# Design review of a minibinder against a bacterial four helix bundle protein

The target was a bacterial four helix bundle protein.

Target sequence: MIKSVFDLEVFNLAYSFAMEIFQATRNFPKEERYSLTDQIVRASRSVAANIAEGRGKRIYENEFKKHLIYGMGSLEESKVWLLFAKDCGYLEIQTYQTLSAKSDLLGSKIYKLYENWKTF

Starting binder sequence: SLAEKRRELREASRALFRAQRRFKRDRRTRPDKSIEAYLAALANIKKLRKRVIKLLDELDAMEAEDARRRRRR

Folding the sequences together gives this model.
Amino acid sequence: MIKSVFDLEVFNLAYSFAMEIFQATRNFPKEERYSLTDQIVRASRSVAANIAEGRGKRIYENEFKKHLIYGMGSLEESKVWLLFAKDCGYLEIQTYQTLSAKSDLLGSKIYKLYENWKTF
Amino acid sequence: SLAEKRRELREASRALFRAQRRFKRDRRTRPDKSIEAYLAALANIKKLRKRVIKLLDELDAMEAEDARRRRRR
Repeated sequence: MIKSVFDLEVFNLAYSFAMEIFQATRNFPKEERYSLTDQIVRASRSVAANIAEGRGKRIYENEFKKHLIYGMGSLEESKVWLLFAKDCGYLEIQTYQTLSAKSDLLGSKIYKLYENWKTF
Repeated sequence: SLAEKRRELREASRALFRAQRRFKRDRRTRPDKSIEAYLAALANIKKLRKRVIKLLDELDAMEAEDARRRRRR
């Protein structure tokens, strides 16, 4: 069984990921403001939001796990938008690699939280 | 039965996890995979994720019904 400290750590990582995405998009062209920039910022913030909502329901194992799966979906969407940002030339290759690696680490931790969460 | 549904959920979760690990590994070790192959892998993961969500919803409903029946007995 995973203790509440780990679920907070996963939330903090999701929050950090969303903030890094936000900072990286500051250099995106203005024409993307209501398209790619909006999409990736919304998707990455949704990862953290889903984990936070699930944490509020964590005594209900299936509800918590369902929100973790929704969070995984938002993370996968963020990876799609990262790929577009890279291929459009908005991200340097090092920045893309750093964000991509962080997204993979976050995904692994969400799954660990999902797989090992038990209620009493 | 609840036991069968729980087994189905465990199997679906393992399938999702294996697909995600393979996707992560392939991006690291096979960088020349086409964009089409990359997107196909993500589509498969989405299908597996939807299966897990469906099983969680079904299990939740079955557990709630079982709890109601136990209270009546």

All structures and outcomes described here were predicted by computation, and none was measured in an experiment.

1. The first trial changed binder serine 13 to valine. The serine, on helix 1, lay against target Tyr114 and hydrogen-bonded to it. In this variant, the binder's predicted hold on the target was weaker, so the starting design remained the running best. Val13 still touched Tyr114 without the bond, and binder Ile45 picked up target Glu76. The branched side chain may have fitted poorly beside the ring.

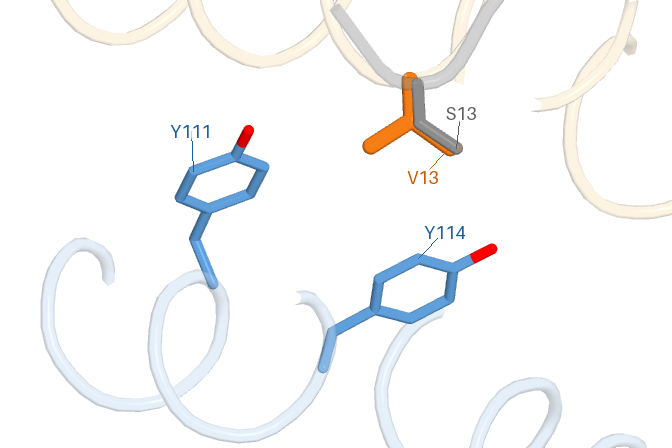
Serine 13 to valine near target Tyr111 and Tyr114, with the old side chain gray, the new one orange and target residues blue. Dashes in these pictures mark polar contacts in a single prediction; the discussion ignores those that don't recur across predictions.

2. This trial changed leucine 9 to methionine, serine 13 to valine and leucine 16 to isoleucine, all on helix 1. Ser13 bonded to target Tyr114, while Leu9 and Leu16 grazed target Tyr114 and Ile69, respectively. The predicted outcome was a large loss of affinity. The binder could not be placed reliably, so no contacts explained why this fared worse than the valine alone.

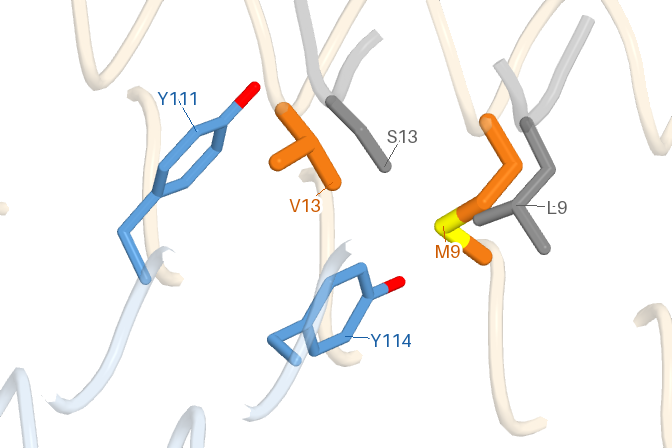
Serine 13 to valine and leucine 9 to methionine, with target Tyr111 and Tyr114.

3. Next came arginine 14 to lysine, leucine 16 to asparagine and arginine 49 to lysine. Arg14 had no lasting contact, and Leu16 brushed target Ile69. Arg49, on helix 2, lay across target Ile69, Met72 and Gly73 and formed a salt bridge with Glu76. In short, predicted binding was much worse. No dependable complex emerged, and no single change could be blamed.

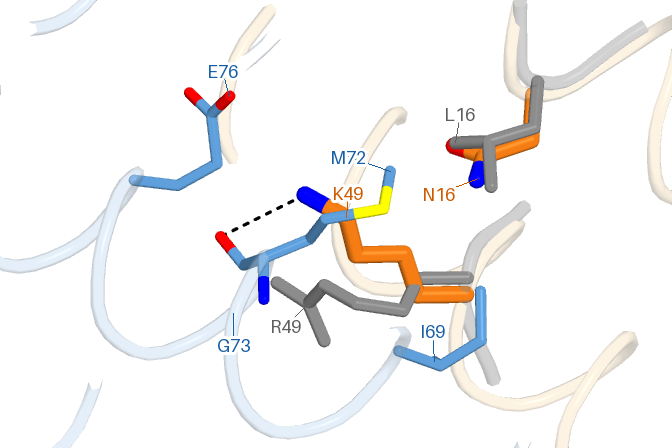
Arginine 49 to lysine and leucine 16 to asparagine, with target Ile69, Met72, Gly73 and Glu76.

4. Serine 13 to leucine was paired with phenylalanine 17 to methionine, replacing helix 1 residues that met target Tyr114 and Tyr111, respectively. The modelled hold was far weaker, and the binder's position was uncertain. Extra bulk at 13, the missing ring at 17, or both may have spoiled the fit against the tyrosines.

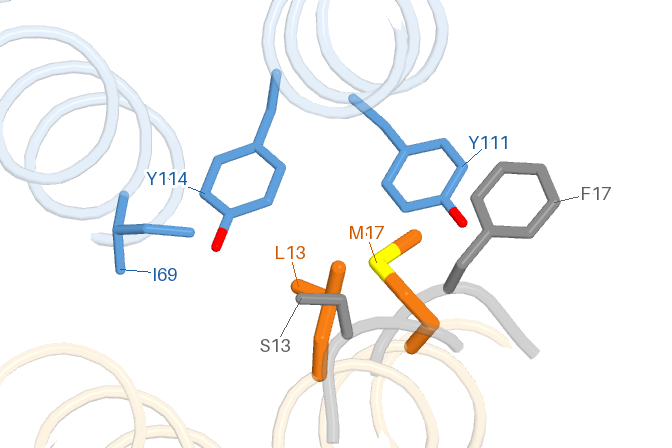
Serine 13 to leucine and phenylalanine 17 to methionine, with target Ile69, Tyr111 and Tyr114.

5. This trial changed binder arginine 27 to methionine, aspartate 57 to proline and glutamate 63 to lysine. Arg27, on helix 1, hydrogen-bonded to target Ser100 and paired with Asp104, close to the target's like-charged Lys79. On helix 2, Asp57 paired with target Lys66, and binder Glu63 bonded to target Asn62. The prediction was a steep loss of affinity, with no trustworthy arrangement of the chains. Lost polar contacts could have contributed, as could proline's tendency to break helices.

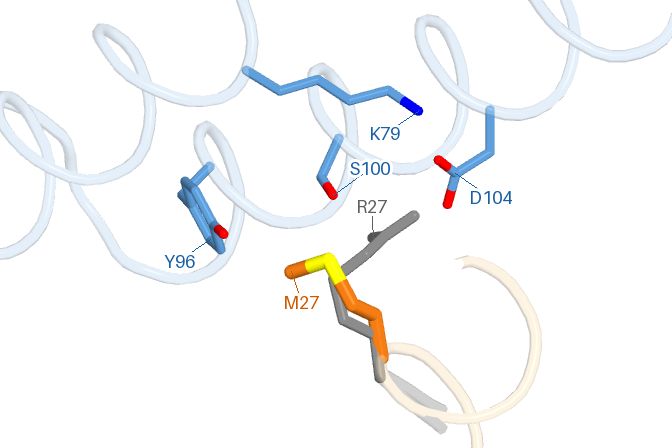
Arginine 27 to methionine, overlaid on the earlier design, with target Lys79, Tyr96, Ser100 and Asp104.

6. Binder glutamate 63 to tyrosine replaced a hydrogen-bond partner of target Asn62. In a word, the prediction was worse. Tyr63 only skimmed Asn62, although binder Ile45 gained contact with target Glu76. The ring probably could not reproduce the carboxylate's bond at this end of the interface.

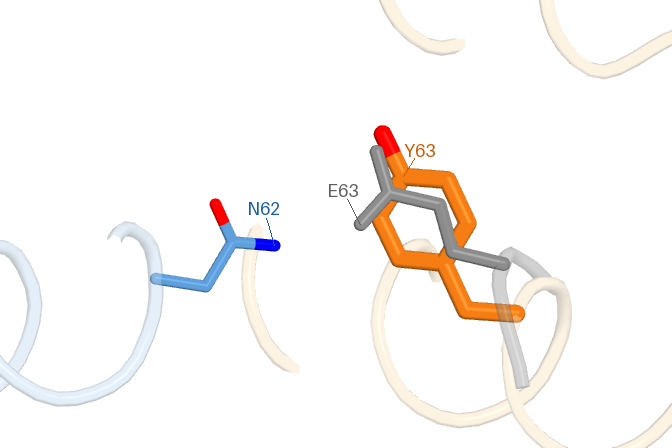
Binder glutamate 63 to tyrosine, with target Asn62.

7. Leucine 42 to tyrosine altered a helix 2 residue that scarcely reached target Val80. The binder's predicted hold was stronger, and this variant became the running best. Tyr42 rested against target Glu76, Glu77 and Val80. The longer side chain likely covered surface that leucine had left open, with a hydroxyl suited to the polar surroundings.

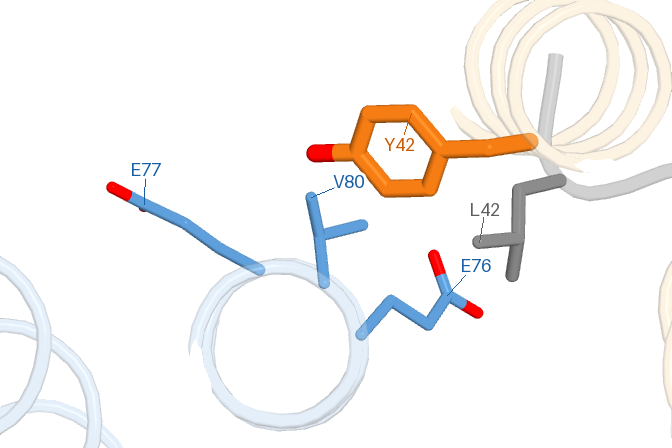
Leucine 42 to tyrosine, with target Glu76, Glu77 and Val80.

8. With Tyr42 carried forward, this trial changed serine 13 to valine, arginine 27 to tryptophan and valine 52 to leucine. Ser13 had bonded to target Tyr114 and Arg27 to target Ser100 and Asp104, while Val52 on helix 2 touched target Ile69. The computed outcome was a large loss of affinity. No reliable placement was found, but each new residue was larger, making crowding one possible cause.

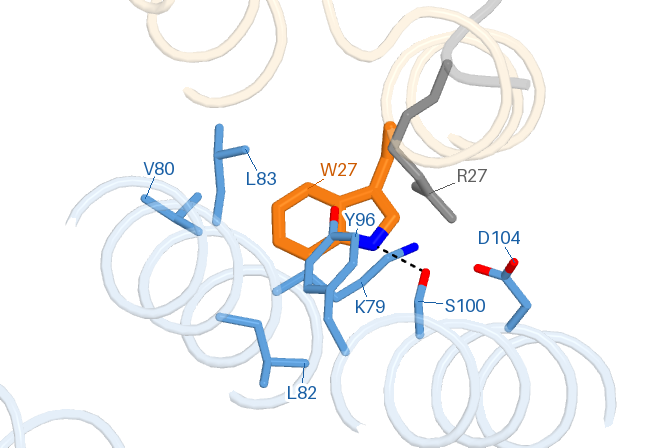
Arginine 27 to tryptophan, with target residues including Lys79, Tyr96, Ser100 and Asp104.

9. Glutamine 20 to isoleucine came with lysine 33 to leucine. Gln20, on helix 1, hydrogen-bonded to target Glu76, while Lys33 in the loop had no regular partner. Put simply, predicted binding was better, and both changes entered the running best. Ile20 settled against target Met72, binder Phe17 gained target Ile69, and Leu33 stayed out of steady contact. Improved hydrophobic packing around position 20 seemed the likelier cause, though neither change was tested alone.

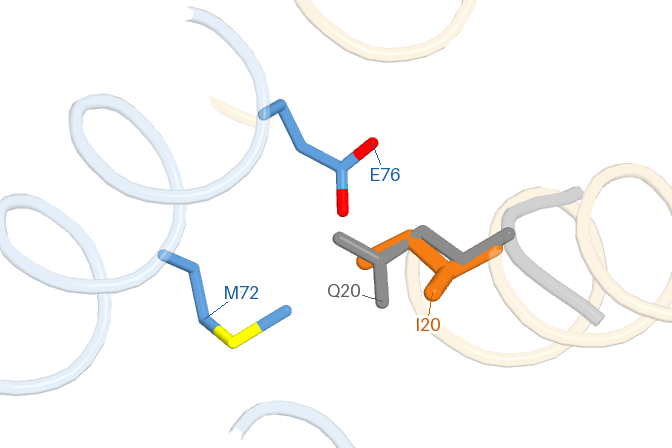
Glutamine 20 to isoleucine, with target Met72 and Glu76.

10. Phenylalanine 17 to serine replaced a ring that by now touched target Ile69, Met72, Tyr111 and Tyr114. The expected hold was far weaker. Ser17 kept only Tyr111, and binder Ile20 lost target Met72, although binder Ser13 gained a backbone hydrogen bond to Tyr111. A small polar residue apparently could not fill this hydrophobic patch.

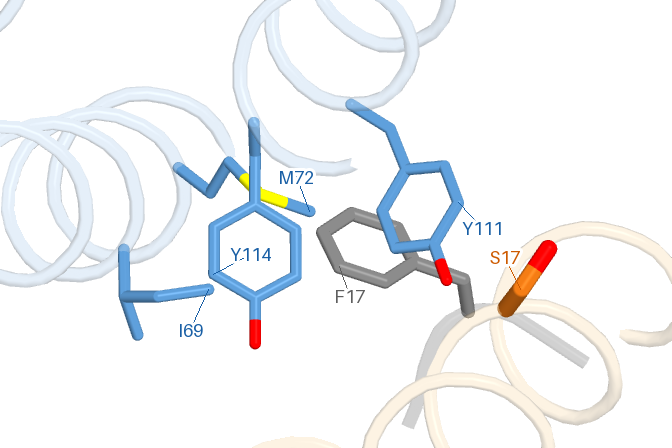
Phenylalanine 17 to serine, with target Ile69, Met72, Tyr111 and Tyr114.

11. Arginine 71 to glycine affected the end of helix 2, where the arginine made no persistent target contact. Predicted affinity was essentially unchanged, and the change was not kept. Glycine made no such contact either, and its flexibility probably mattered little so near the terminus.

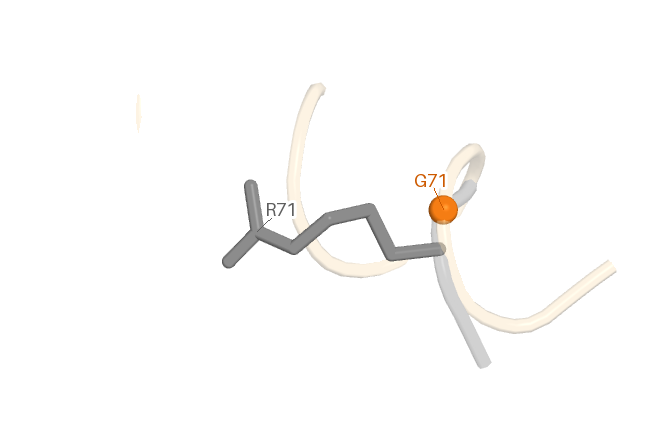
Arginine 71 to glycine, with no target residue close enough to draw.

12. This trial changed arginine 21 to valine, arginine 49 to aspartate and valine 52 to serine. Arg21 on helix 1 grazed target Tyr111, Arg49 covered target Ile69, Met72 and Gly73, and Val52 also met Ile69. In brief, the prediction was much worse, with no credible bound arrangement. Short polar residues may have suited the nonpolar surface around Ile69 poorly, and aspartate may have repelled target Glu76.

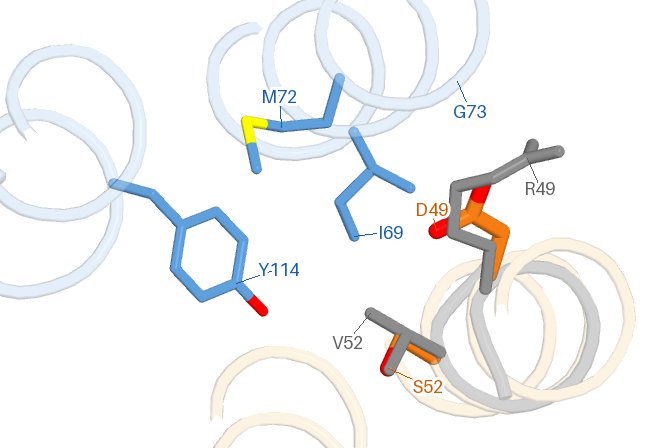
Arginine 49 to aspartate and valine 52 to serine, with target Ile69, Met72, Gly73 and Tyr114.

13. Arginine 28 to glutamine replaced a helix 1 residue with no stable target partner. The modelled hold was about the same, and the running best stood. Gln28 also found no partner, suggesting that this charge contributed little.

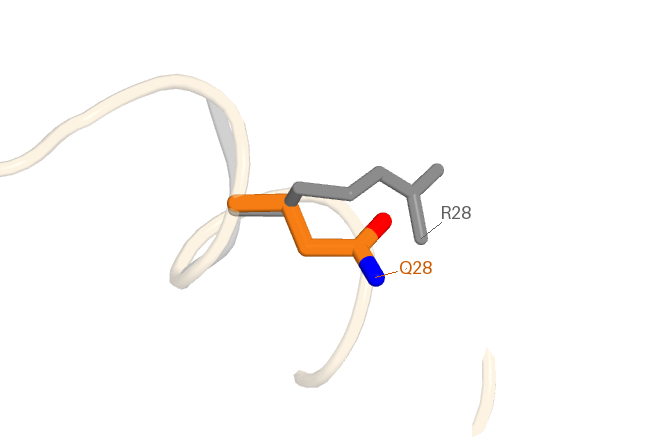
Arginine 28 to glutamine, with no target residue within drawing range.

14. Phenylalanine 17 to valine revisited the ring lying against target Ile69, Met72, Tyr111 and Tyr114. The predicted result was a large drop in affinity. Val17 reached only Tyr111, while binder Ile20 and Ile35 lost target Met72 and Leu83, respectively. Together with the serine result, this suggested that the site needed the ring's size and reach as well as its nonpolar character.

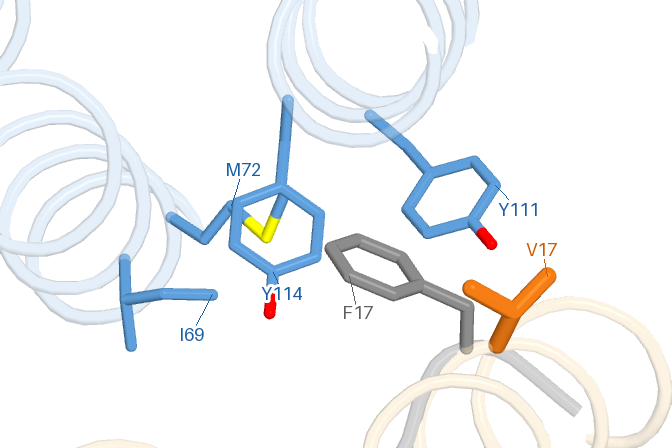
Phenylalanine 17 to valine, with target Ile69, Met72, Tyr111 and Tyr114.

15. Arginine 27 to tyrosine replaced the residue that paired with target Asp104 near target Lys79. Summed up, predicted binding was far worse. Tyr27 merely brushed target Tyr96. Binder Lys24 gained a hydrogen bond to the Asp104 backbone, while binder Tyr38 lost one to the Lys79 backbone. Arginine's salt bridge had probably outweighed any repulsion from Lys79.

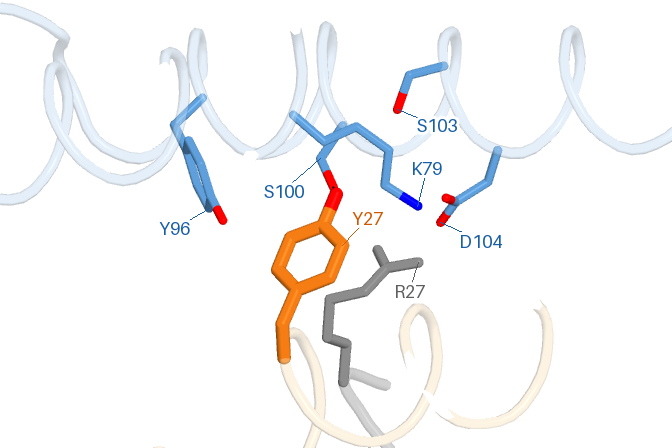
Arginine 27 to tyrosine, with target Lys79, Tyr96, Ser100, Ser103 and Asp104.

16. This trial changed phenylalanine 17 to isoleucine, arginine 49 to methionine and valine 52 to methionine. All three old residues touched target Ile69, with Phe17 and Arg49 also sharing target Met72. The computed hold was much weaker, and the binder had no well-defined position. Losing the ring was a plausible cause given the earlier trials, but the methionines could not be cleared.

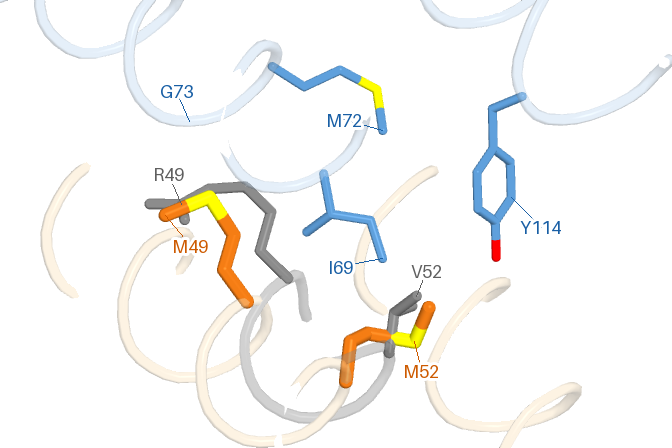
Arginine 49 to methionine and valine 52 to methionine, with target Ile69, Met72, Gly73 and Tyr114.

17. Lysine 24 to alanine was combined with aspartate 57 to leucine. Lys24 on helix 1 leaned on target Asp104, and Asp57 formed a salt bridge with target Lys66. The prediction was a loss of affinity. Ala24 still touched Asp104, but Leu57 hardly reached Lys66, and binder Ile35 lost target Leu83. The missing salt bridge was a likely contributor, though it was not isolated.

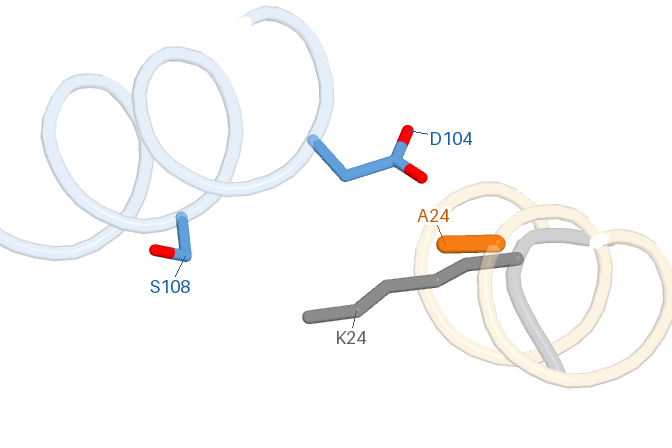
Lysine 24 to alanine, with target Asp104 and Ser108.

18. Serine 13 to alanine came with methionine 62 to alanine. Ser13 bonded to target Tyr114, while binder Met62 on helix 2 had no consistent contact. In a word, the prediction was neutral, and neither change was kept. Ala13 lay against Tyr114 without the bond, Ala62 remained unengaged, and binder Ile20 gained target Glu76. This suggested that valine's earlier cost came more from its shape than from the lost hydrogen bond.

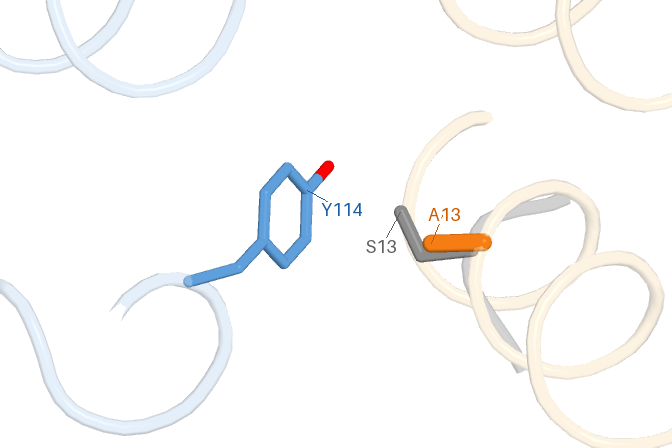
Serine 13 to alanine, with target Tyr114.

19. This trial changed lysine 47 to arginine, arginine 49 to isoleucine and aspartate 60 to serine, all on helix 2. Lys47 had no lasting contact, Arg49 covered target Ile69, Met72 and Gly73, and Asp60 hydrogen-bonded to target Asn62 near the target's like-charged Glu63. The predicted hold was stronger, and all three changes were kept. Arg47 found no steady partner, Ile49 touched Ile69, and Ser60 retained the Asn62 bond. Binder Leu16, Ile20 and Phe23 gained packing against target Ile69, Glu76 and Val80, respectively, while binder Tyr38 lost its contacts with target Val80 and the Lys79 backbone. Less repulsion at 60 and a more compact residue at 49 may both have helped, but their effects were not separated.

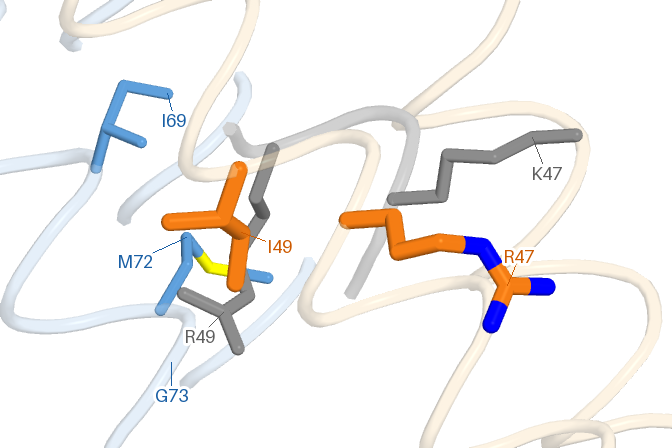
Arginine 49 to isoleucine and lysine 47 to arginine, with target Ile69, Met72 and Gly73.

The overall best design came from trial 19 and carried Ile20, Leu33, Tyr42, Arg47, Ile49 and Ser60. It was predicted to bind far better than the start, with a confidently modelled interface.

Final binder sequence: SLAEKRRELREASRALFRAIRRFKRDRRTRPDLSIEAYLAAYANIKRLIKRVIKLLDELSAMEAEDARRRRRR

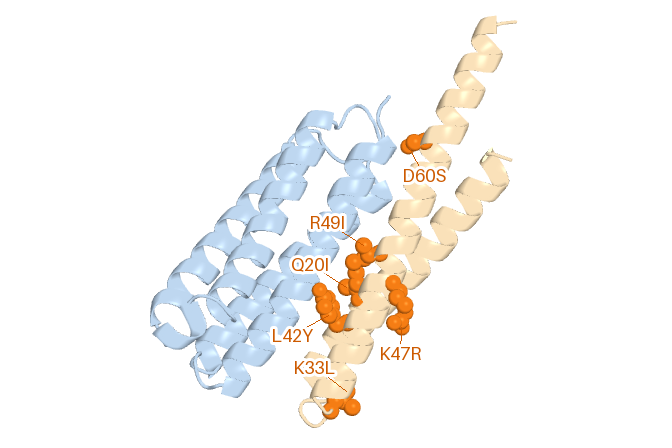
The whole final complex, with the target pale blue, the binder pale orange and side chains that differ from the start as orange spheres.

The predictions favored a hydrophobic center, with the ring of binder Phe17 against target Ile69, Met72, Tyr111 and Tyr114, flanked by aliphatic binder residues at 16, 20, 49, 52 and 53. They also favored binder Tyr42 across target Glu76, Glu77 and Val80, and a small serine or alanine at binder position 13. Toward the edges, they favored polar partners: binder Arg27 for target Ser100 and Asp104, binder Glu63 for target Asn62 and, less certainly, binder Asp57 for target Lys66 and an uncharged hydrogen-bonding residue at 60. Changes at binder positions 28 and 71 made little predicted difference. The changes to avoid were shrinking Phe17, adding bulk at 13, putting tyrosine at 27 or 63 and, on the evidence of combined changes only, introducing a helix proline or short polar residues opposite target Ile69.